# A nanobody meets a helix and its loops: designing against an S24 family peptidase

An aspartate on a short helix sits at the heart of our site, with a phenylalanine beside it and a glycine-rich loop leading in. It belongs to our target, an S24 family peptidase from Intrasporangiaceae, and our binder is a nanobody of 117 residues.

Here is the target: MIVPALVRVRGRSMLPTYREGDVLLVLRGLAPRPGRAHVVDLPPDAHGRPRPLAVKRVTGPDPDDPTRWWLDTDNPGEGVTSFDVGSVPRSAVRAVVLGLVRRPLG

And here is the starting nanobody: QVQLVESGGGLVQAGGSLRLSCAASGIIFSSYSMAWYRQDPGKQRALVARIGSKGYIYYDDSVKGRFTISRDNAKNTVHLQMNSLKPEDTAVYYCNAFDLDTEEHYWGQGTQVTVSS

In silico complex, binder last:
């Protein structure tokens, strides 16, 4: 079942596309859509602690393991990406971002 | 406290090579992504190359095939081998450590690279 939801962007990793505080419309229950931003689960941190859900760009399947998905950010050097932690399983790709609903003025 | 010390910059003719080195202290190196950034006068620092704790590498398109980033976790060092240098590569180069847990950046003081024609 496809379920719409709203999420709020935190941090600077999706600049210039999405800014801190942006509210995005997302759809859960869809297969990953390469080229689009997604809500994702990243692997646990170095101390085994779960990370908050994040907005990342799914660039495509991992070329070395096509069952897994490669994550990137729109702002290189910001945020944790597959360049840091490797690709993620499909279950970690939680929702596709459809677009911006609201951008706070300040 | 995280400390990063760059070395290896200098003046070189176009077509030449330089090897930048960065010695890191105060970190568990394997918990960080390491990078080299450059800064032109009046501009923000721009990412040149980034190497993750698992060895995945990103290069800016302008340096692909010419620059090689590497890391030695046992020695807490990161390097940027800069080949086929061009005058447009002239900049101050900064070592950067990115904490994968806190998403904080730590910076060295920078090293000047000048490429003459």
């Amino acid at each position: 079942m496809i379920v719409p939801a709203l999420v709020r962007v935190r941090g600077r990793s999706m600049l210039p596309t999405y800014r801190e505080g942006d509210v995005l419309l997302v759809l859960r229950g869809l297969a990953p859509r390469p080229g689009r931003a997604h809500v994702v689960d990243l692997p646990p941190d170095a101390h085994g602690r779960p990370r908050p859900l994040a907005v990342k760009r799914v660039t495509g399947p991992d070329p070395d393991d096509p069952t897994r998905w490669w994550l990137d950010t729109d702002n290189p050097g910001e945020g944790v990406t597959s360049f840091d932690v490797g690709s993620v399983p499909r279950s970690a790709v939680r929702a596709v971002v459809l677009g911006l609903v609201r951008r706070p003025l300040g | 406290q995280v400390q990063l010390v760059e070395s290896g910059g200098g003046l070189v003719q176009a077509g030449g090579s330089l090897r930048l080195s960065c010695a890191a202290s105060g970190i568990i190196f394997s918990s960080y992504s390491m990078a080299w950034y450059r800064q032109d006068p009046g501009k923000q620092r721009a990412l040149v190359a980034r190497i993750g704790s698992k060895g995945y590498i990103y290069y800016d398109d302008s340096v692909k095939g010419r620059f090689t980033i590497s890391r030695d976790n046992a020695k807490n060092t990161v390097h940027l081998q800069m080949n086929s240098l061009k005058p447009e590569d002239t900049a101050v180069y900064y070592c950067n450590a990115f904490d994968l847990d806190t998403e904080e950046h730590y910076w060295g003081q920078g090293t000047q690279v000048t490429v003459s024609s």

Numbering runs sequentially along each chain, without an antibody scheme. Every structure and binding outcome here is a computational estimate, and none has been measured.

That aspartate is the target's Asp84. At the start, it forms a salt bridge with the binder's Arg50 and a hydrogen bond with the binder's Ser33. CDR2 lies against the helix, while CDR3 meets the target loop from Pro76 to Val80 and another from Asp45 to Arg51. We compare each mutant with the working design, meaning the best one so far.

## 1. E103Y

Our first note concerns E103Y, which is predicted to weaken affinity for the target. Glu103, in CDR3, rests against the target's Val80, and tyrosine does the same. An aromatic ring seems a reasonable partner for valine, and the contacts do not explain the loss. We keep glutamate.

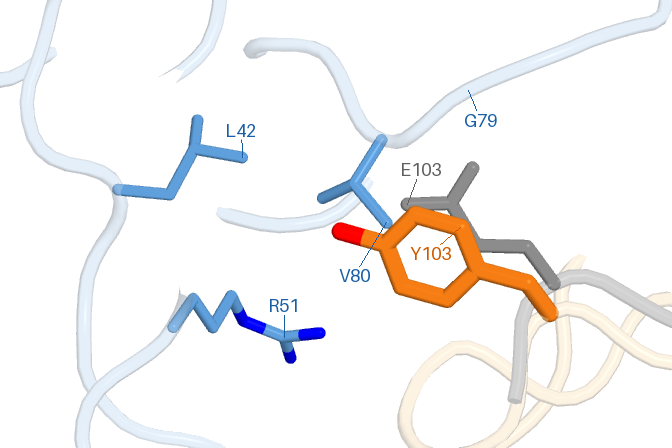
E103Y, with the old side chain in gray, the new one in orange, and target residues Leu42, Arg51, Gly79 and Val80 in blue. In every panel, a dashed line is a polar contact in that particular model; the description keeps to bonds found in a majority of the models.

## 2. H105N

If H105N is introduced, binding is expected to weaken. His105, in CDR3, hydrogen-bonds to the target's Glu78 and the backbone of Gly77. Asparagine only grazes them, probably because it is too short to place its polar group where the ring does. Histidine stays.

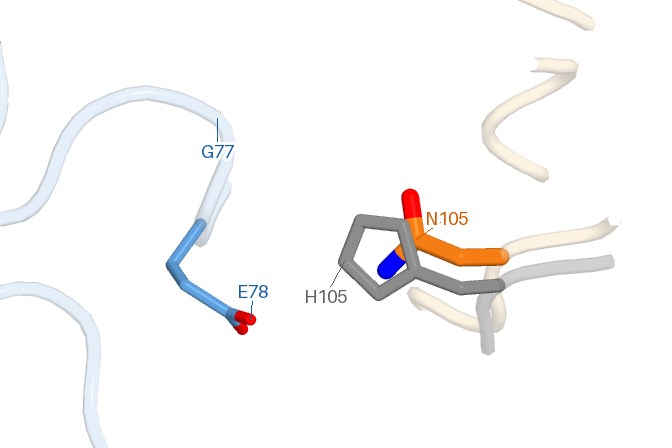
H105N beside target residues Gly77 and Glu78.

## 3. F98W+E103Y

With F98W+E103Y, the nanobody is predicted to bind far less avidly. In the working design, these CDR3 positions touch the target's Gly79 and Val80, respectively. The mutant cannot be placed reliably, so we have no new contacts to read. Since E103Y alone costs less, the bulky tryptophan probably adds to the damage. We take neither substitution.

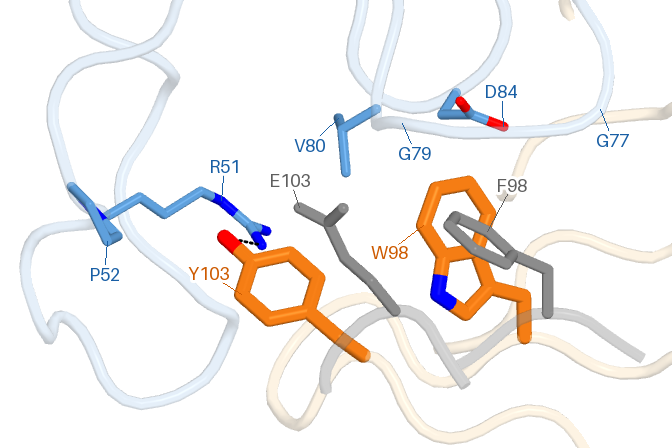
F98W+E103Y among target residues including Arg51, Gly79, Val80 and Asp84.

## 4. R50I+D101H

For R50I+D101H, the model reports impaired binding. Arg50, in CDR2, pairs with the target's Asp84 and hydrogen-bonds to the backbone at Gly77 and Gly79. Asp101, in CDR3, hydrogen-bonds to the target's His47 and the Ala46 backbone.

The mutant docks differently, with His101 against the target's Arg102 and Ile50 just brushing the target's Pro4 and Leu98. Isoleucine cannot supply arginine's polar bonds, which may explain the move, though either substitution could contribute. We discard both.

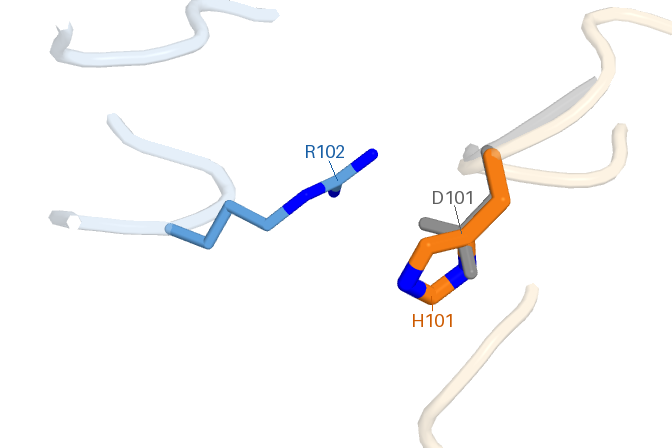
D101H near target Arg102, with the old binder superimposed on the new pose.

## 5. F98S

As a variant of the working design, F98S is a far weaker binder in the prediction. The binder's Phe98 lies on the target's Gly79, and with serine no dependable arrangement emerges. Glycine leaves its backbone open to a flat ring, and a small polar side chain presumably cannot cover that surface. Phenylalanine stays.

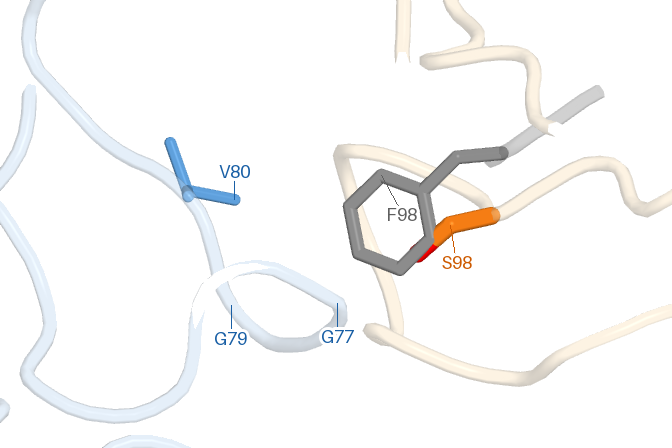
F98S with target residues Gly77, Gly79 and Val80.

## 6. Y58N+L100Y

For Y58N+L100Y, we note that predicted affinity is about unchanged. Asn58, in CDR2, retains tyrosine's contact with the target's Phe83. In CDR3, Tyr100 keeps leucine's backbone hydrogen bond to target Arg51 and its contact with Asp84, and also reaches Val80 and Val85.

Meanwhile the binder's Arg50 lets go of the glycine-rich loop, gaining a contact with target Phe83 and a salt bridge to Asp72. Gains and losses may cancel, and the working design stands.

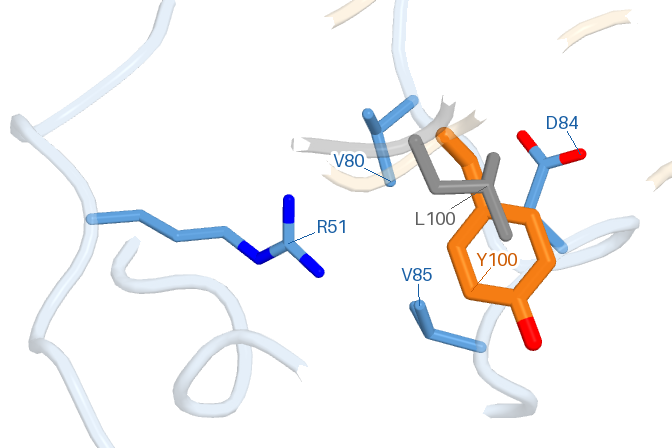
L100Y among target residues Arg51, Val80, Asp84 and Val85.

## 7. L100I+D101E

If we introduce L100I+D101E, modelled binding weakens. In CDR3, Ile100 preserves leucine's contacts. Glu101 trades the hydrogen bond with target His47 for a salt bridge with Arg51, while staying near the negative Asp45.

Elsewhere, the binder's Ser33 loses its bond to target Asp84, Arg50 loses its bond to target Gly77, and framework Leu47 leaves target Pro76. Even conservative substitutions seem able to unsettle the wider interface. Neither goes forward.

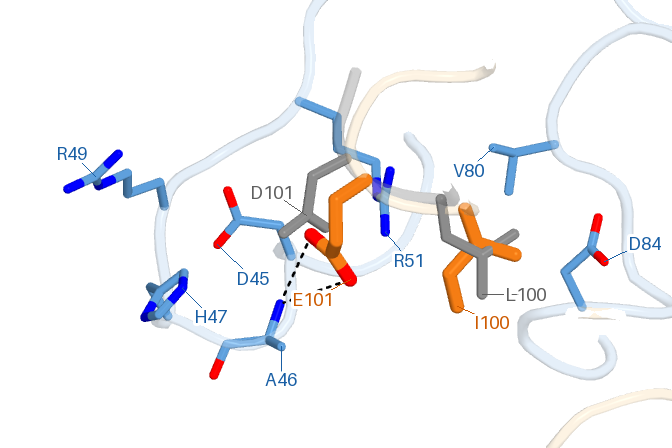
L100I+D101E with target residues including Asp45, His47, Arg51 and Asp84.

## 8. Y58N

With Y58N alone, the model suggests the nanobody may well bind just as before. Asparagine still touches the target's Phe83, so a ring appears unnecessary here. The binder's Arg50 again gives up its bonds to the loop backbone and meets target Phe83, apparently at little net cost. Comparison with mutant 6 suggests that L100Y adds little too. We retain Tyr58.

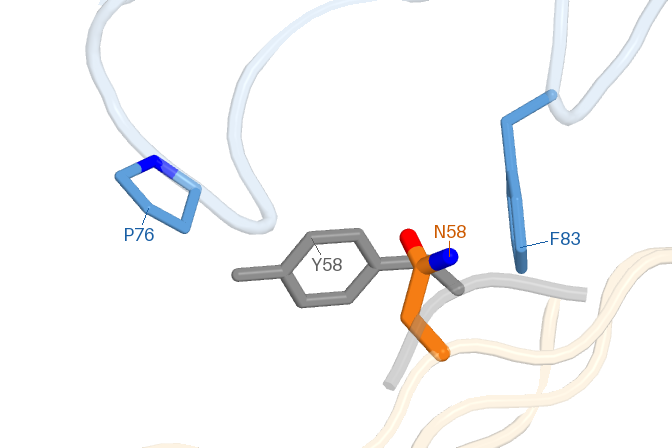
Y58N beside target residues Pro76 and Phe83.

## 9. K54S+L100P

The model's output for K54S+L100P is greatly impaired binding. Lys54, in CDR2, leans on the target's Val85 and hydrogen-bonds to its backbone, whereas serine merely skims Phe83. In CDR3, Pro100 keeps leucine's contacts, but the binder's Ser33 and Arg50 lose their hydrogen bonds to target Asp84 and the loop glycines, respectively. Serine's short reach, proline's rigidity or both could be responsible. We drop the pair.

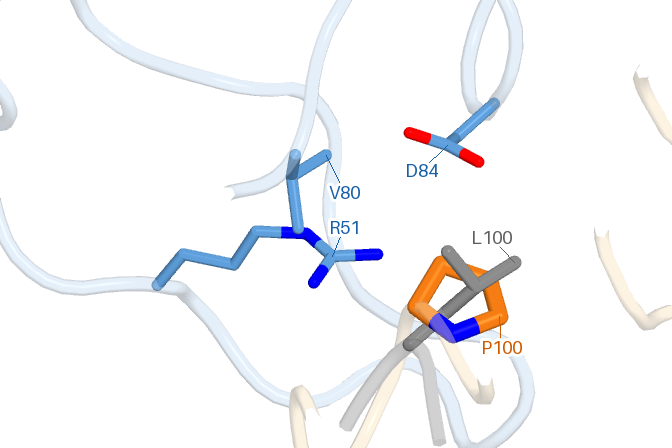
L100P with target residues Arg51, Val80 and Asp84.

## 10. R50T+E103P

Relative to the working design, R50T+E103P is computed to be a much weaker binder. No trustworthy complex emerges. Threonine cannot reproduce the salt bridge from Arg50 to the target's Asp84, and proline may distort CDR3 where Glu103 meets the target's Val80. We cannot separate these effects, and we keep neither substitution.

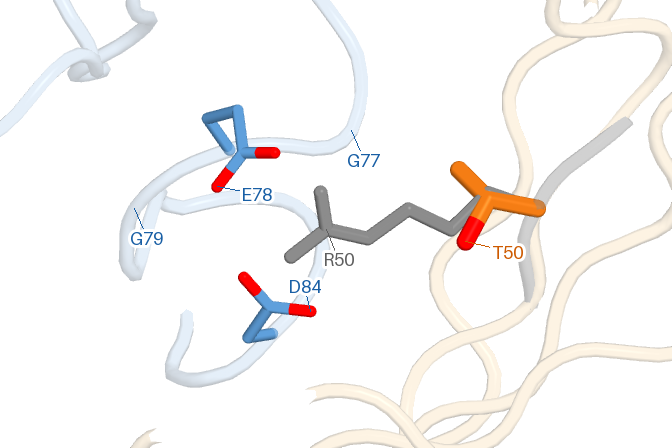
R50T near target Gly77, Glu78, Gly79 and Asp84, with the mutant superimposed on the earlier design's pose.

## 11. Y58F

The note on Y58F is that it leaves expected affinity essentially as it is. Phenylalanine sits against the target's Phe83 just as tyrosine does, and the other contacts hold. The hydroxyl of this CDR2 residue therefore seems to contribute little. With nothing gained, Tyr58 remains.

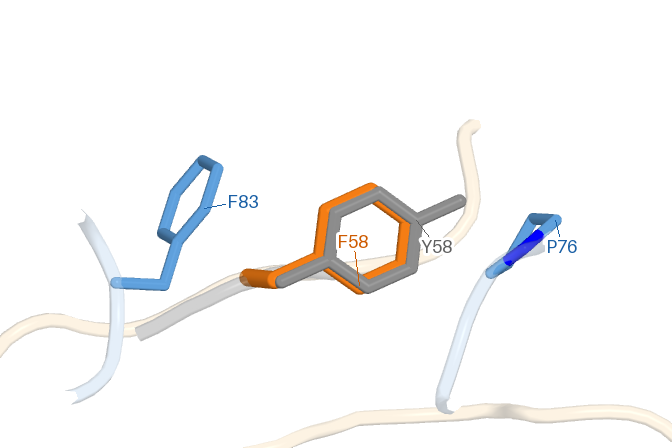
Y58F next to target residues Pro76 and Phe83.

## 12. Y56K

If Y56K goes into the binder, binding is predicted to stay about the same. Tyr56, in CDR2, contacts the target's Trp70, Phe83 and Gly86. Lysine keeps the aromatic partners, plausibly through the hydrocarbon part of its side chain. The binder's Arg50 loses its bonds to the loop backbone and Lys54 its packing against target Val85, without evident penalty. We stay with tyrosine.

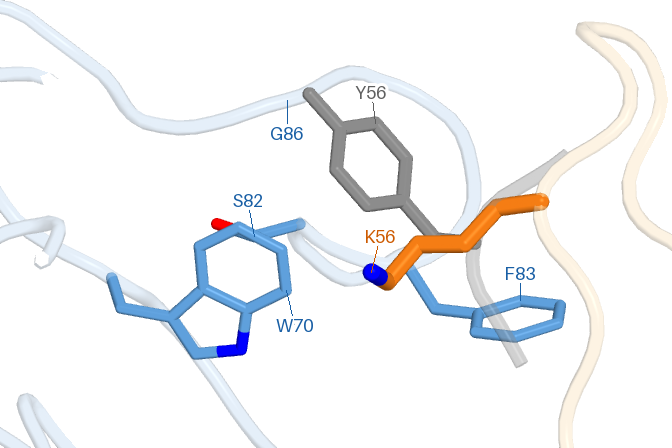
Y56K among target residues Trp70, Ser82, Phe83 and Gly86.

## 13. F98L

With F98L, the nanobody is expected to bind less avidly. Where the CDR3 phenylalanine covers the target's Gly79, leucine makes only glancing contact with Gly77 and Gly79. The penalty is smaller than serine's, suggesting that hydrophobic bulk helps but that a flat ring of this size fits best. Phe98 stays.

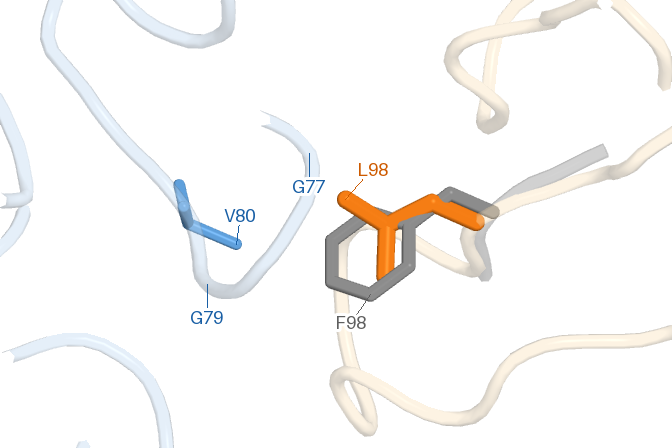
F98L beside target residues Gly77, Gly79 and Val80.

## 14. S31Y+S53N

For S31Y+S53N, the model returns improved binding. Ser31, in CDR1, scarcely reaches the target's Ala46, while tyrosine settles against Ala46 and His47. Position 53, in CDR2, stays at the fringe of target Asp84 with either side chain, and the binder's His105 loses its packing against target Glu78 but keeps its hydrogen bonds.

Tyrosine's longer reach is a plausible explanation, but neither substitution is tested alone. Both enter the working design.

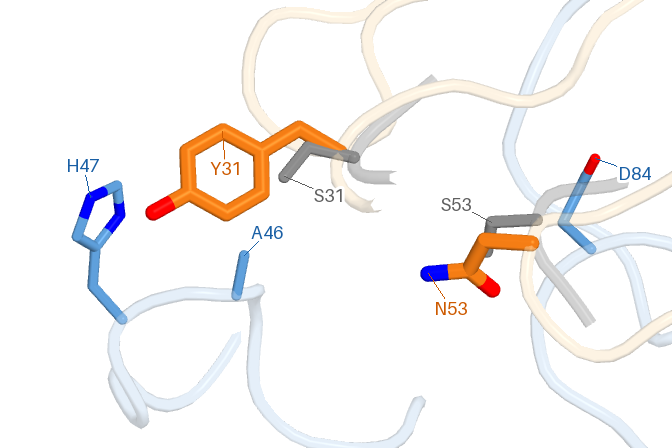
S31Y+S53N with target residues Ala46, His47 and Asp84.

## 15. R50S+H105Y

As a variant of this updated working design, R50S+H105Y is predicted to be a far weaker binder. The model finds no convincing placement for it. Serine lacks the charge and reach that Arg50 offers the target's Asp84, and tyrosine may not reproduce the bonds from His105 to target Gly77 and Glu78. Either change could matter, and we set both aside.

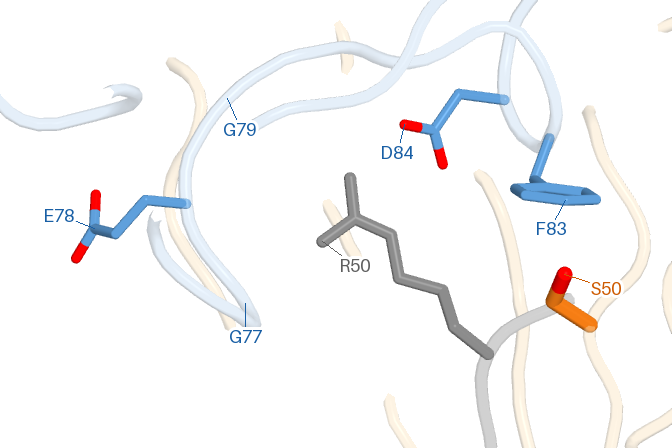
R50S among target residues Gly77, Glu78, Gly79, Phe83 and Asp84.

## 16. Y58R

Of Y58R, we note that it improves predicted affinity. Arginine preserves this CDR2 position's contact with the target's Phe83 and adds a salt bridge to Asp72, although the binder's Tyr31 slips away from target His47. Asparagine and phenylalanine also touch Phe83, without benefit in the earlier background, so the added charge pairing is the likely reason. We carry Y58R forward.

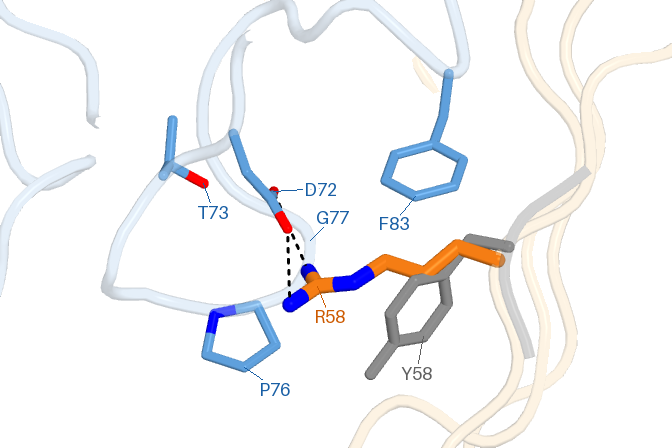
Y58R with target residues Asp72, Thr73, Pro76, Gly77 and Phe83.

## What this target wants from a binder

The best design overall is S31Y+S53N+Y58R. It is predicted to bind far better than the starting nanobody, and its interface is modelled with confidence.

Here is its sequence: QVQLVESGGGLVQAGGSLRLSCAASGIIFSYYSMAWYRQDPGKQRALVARIGNKGYIRYDDSVKGRFTISRDNAKNTVHLQMNSLKPEDTAVYYCNAFDLDTEEHYWGQGTQVTVSS

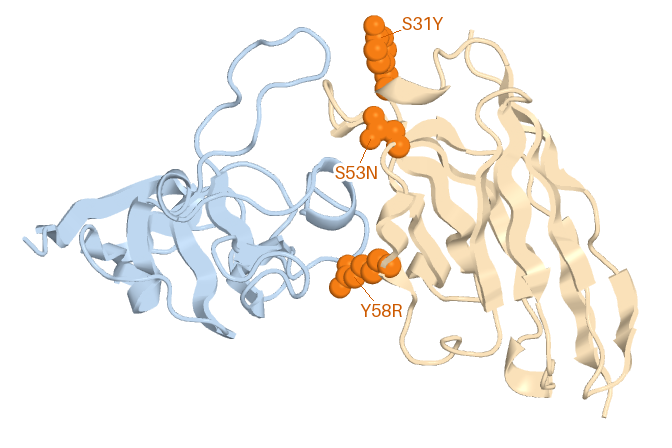
The whole final complex, with the target in pale blue, the binder in pale orange and the side chains of S31Y+S53N+Y58R as orange spheres.

The predictions favor long, positive CDR2 side chains facing the target's aspartates: Arg50 for Asp84 and Arg58 for Asp72. The binder's Ser33 and Lys54 add hydrogen bonds to the helix. Along the glycine-rich loop, the preferred binder residues are a flat Phe98, a hydrogen-bonding His105 and glutamate rather than tyrosine at 103. Near the target's Ala46, the binder offers Asp101 and the ring of Tyr31, which is favored in company with Asn53.

There is some latitude in the binder, since lysine is tolerated at 56, and tyrosine at 100 alongside Asn58. The predictions advise against shrinking Phe98, and probably against enlarging it, as well as against asparagine at 105 and the pairs L100I+D101E and K54S+L100P. Every mutant lacking Arg50 also fares worse, though each carries a second substitution. Overall, they favor keeping the central contacts with the helix and the glycine-rich loop, then reaching outward with side chains suited to the neighboring target residues.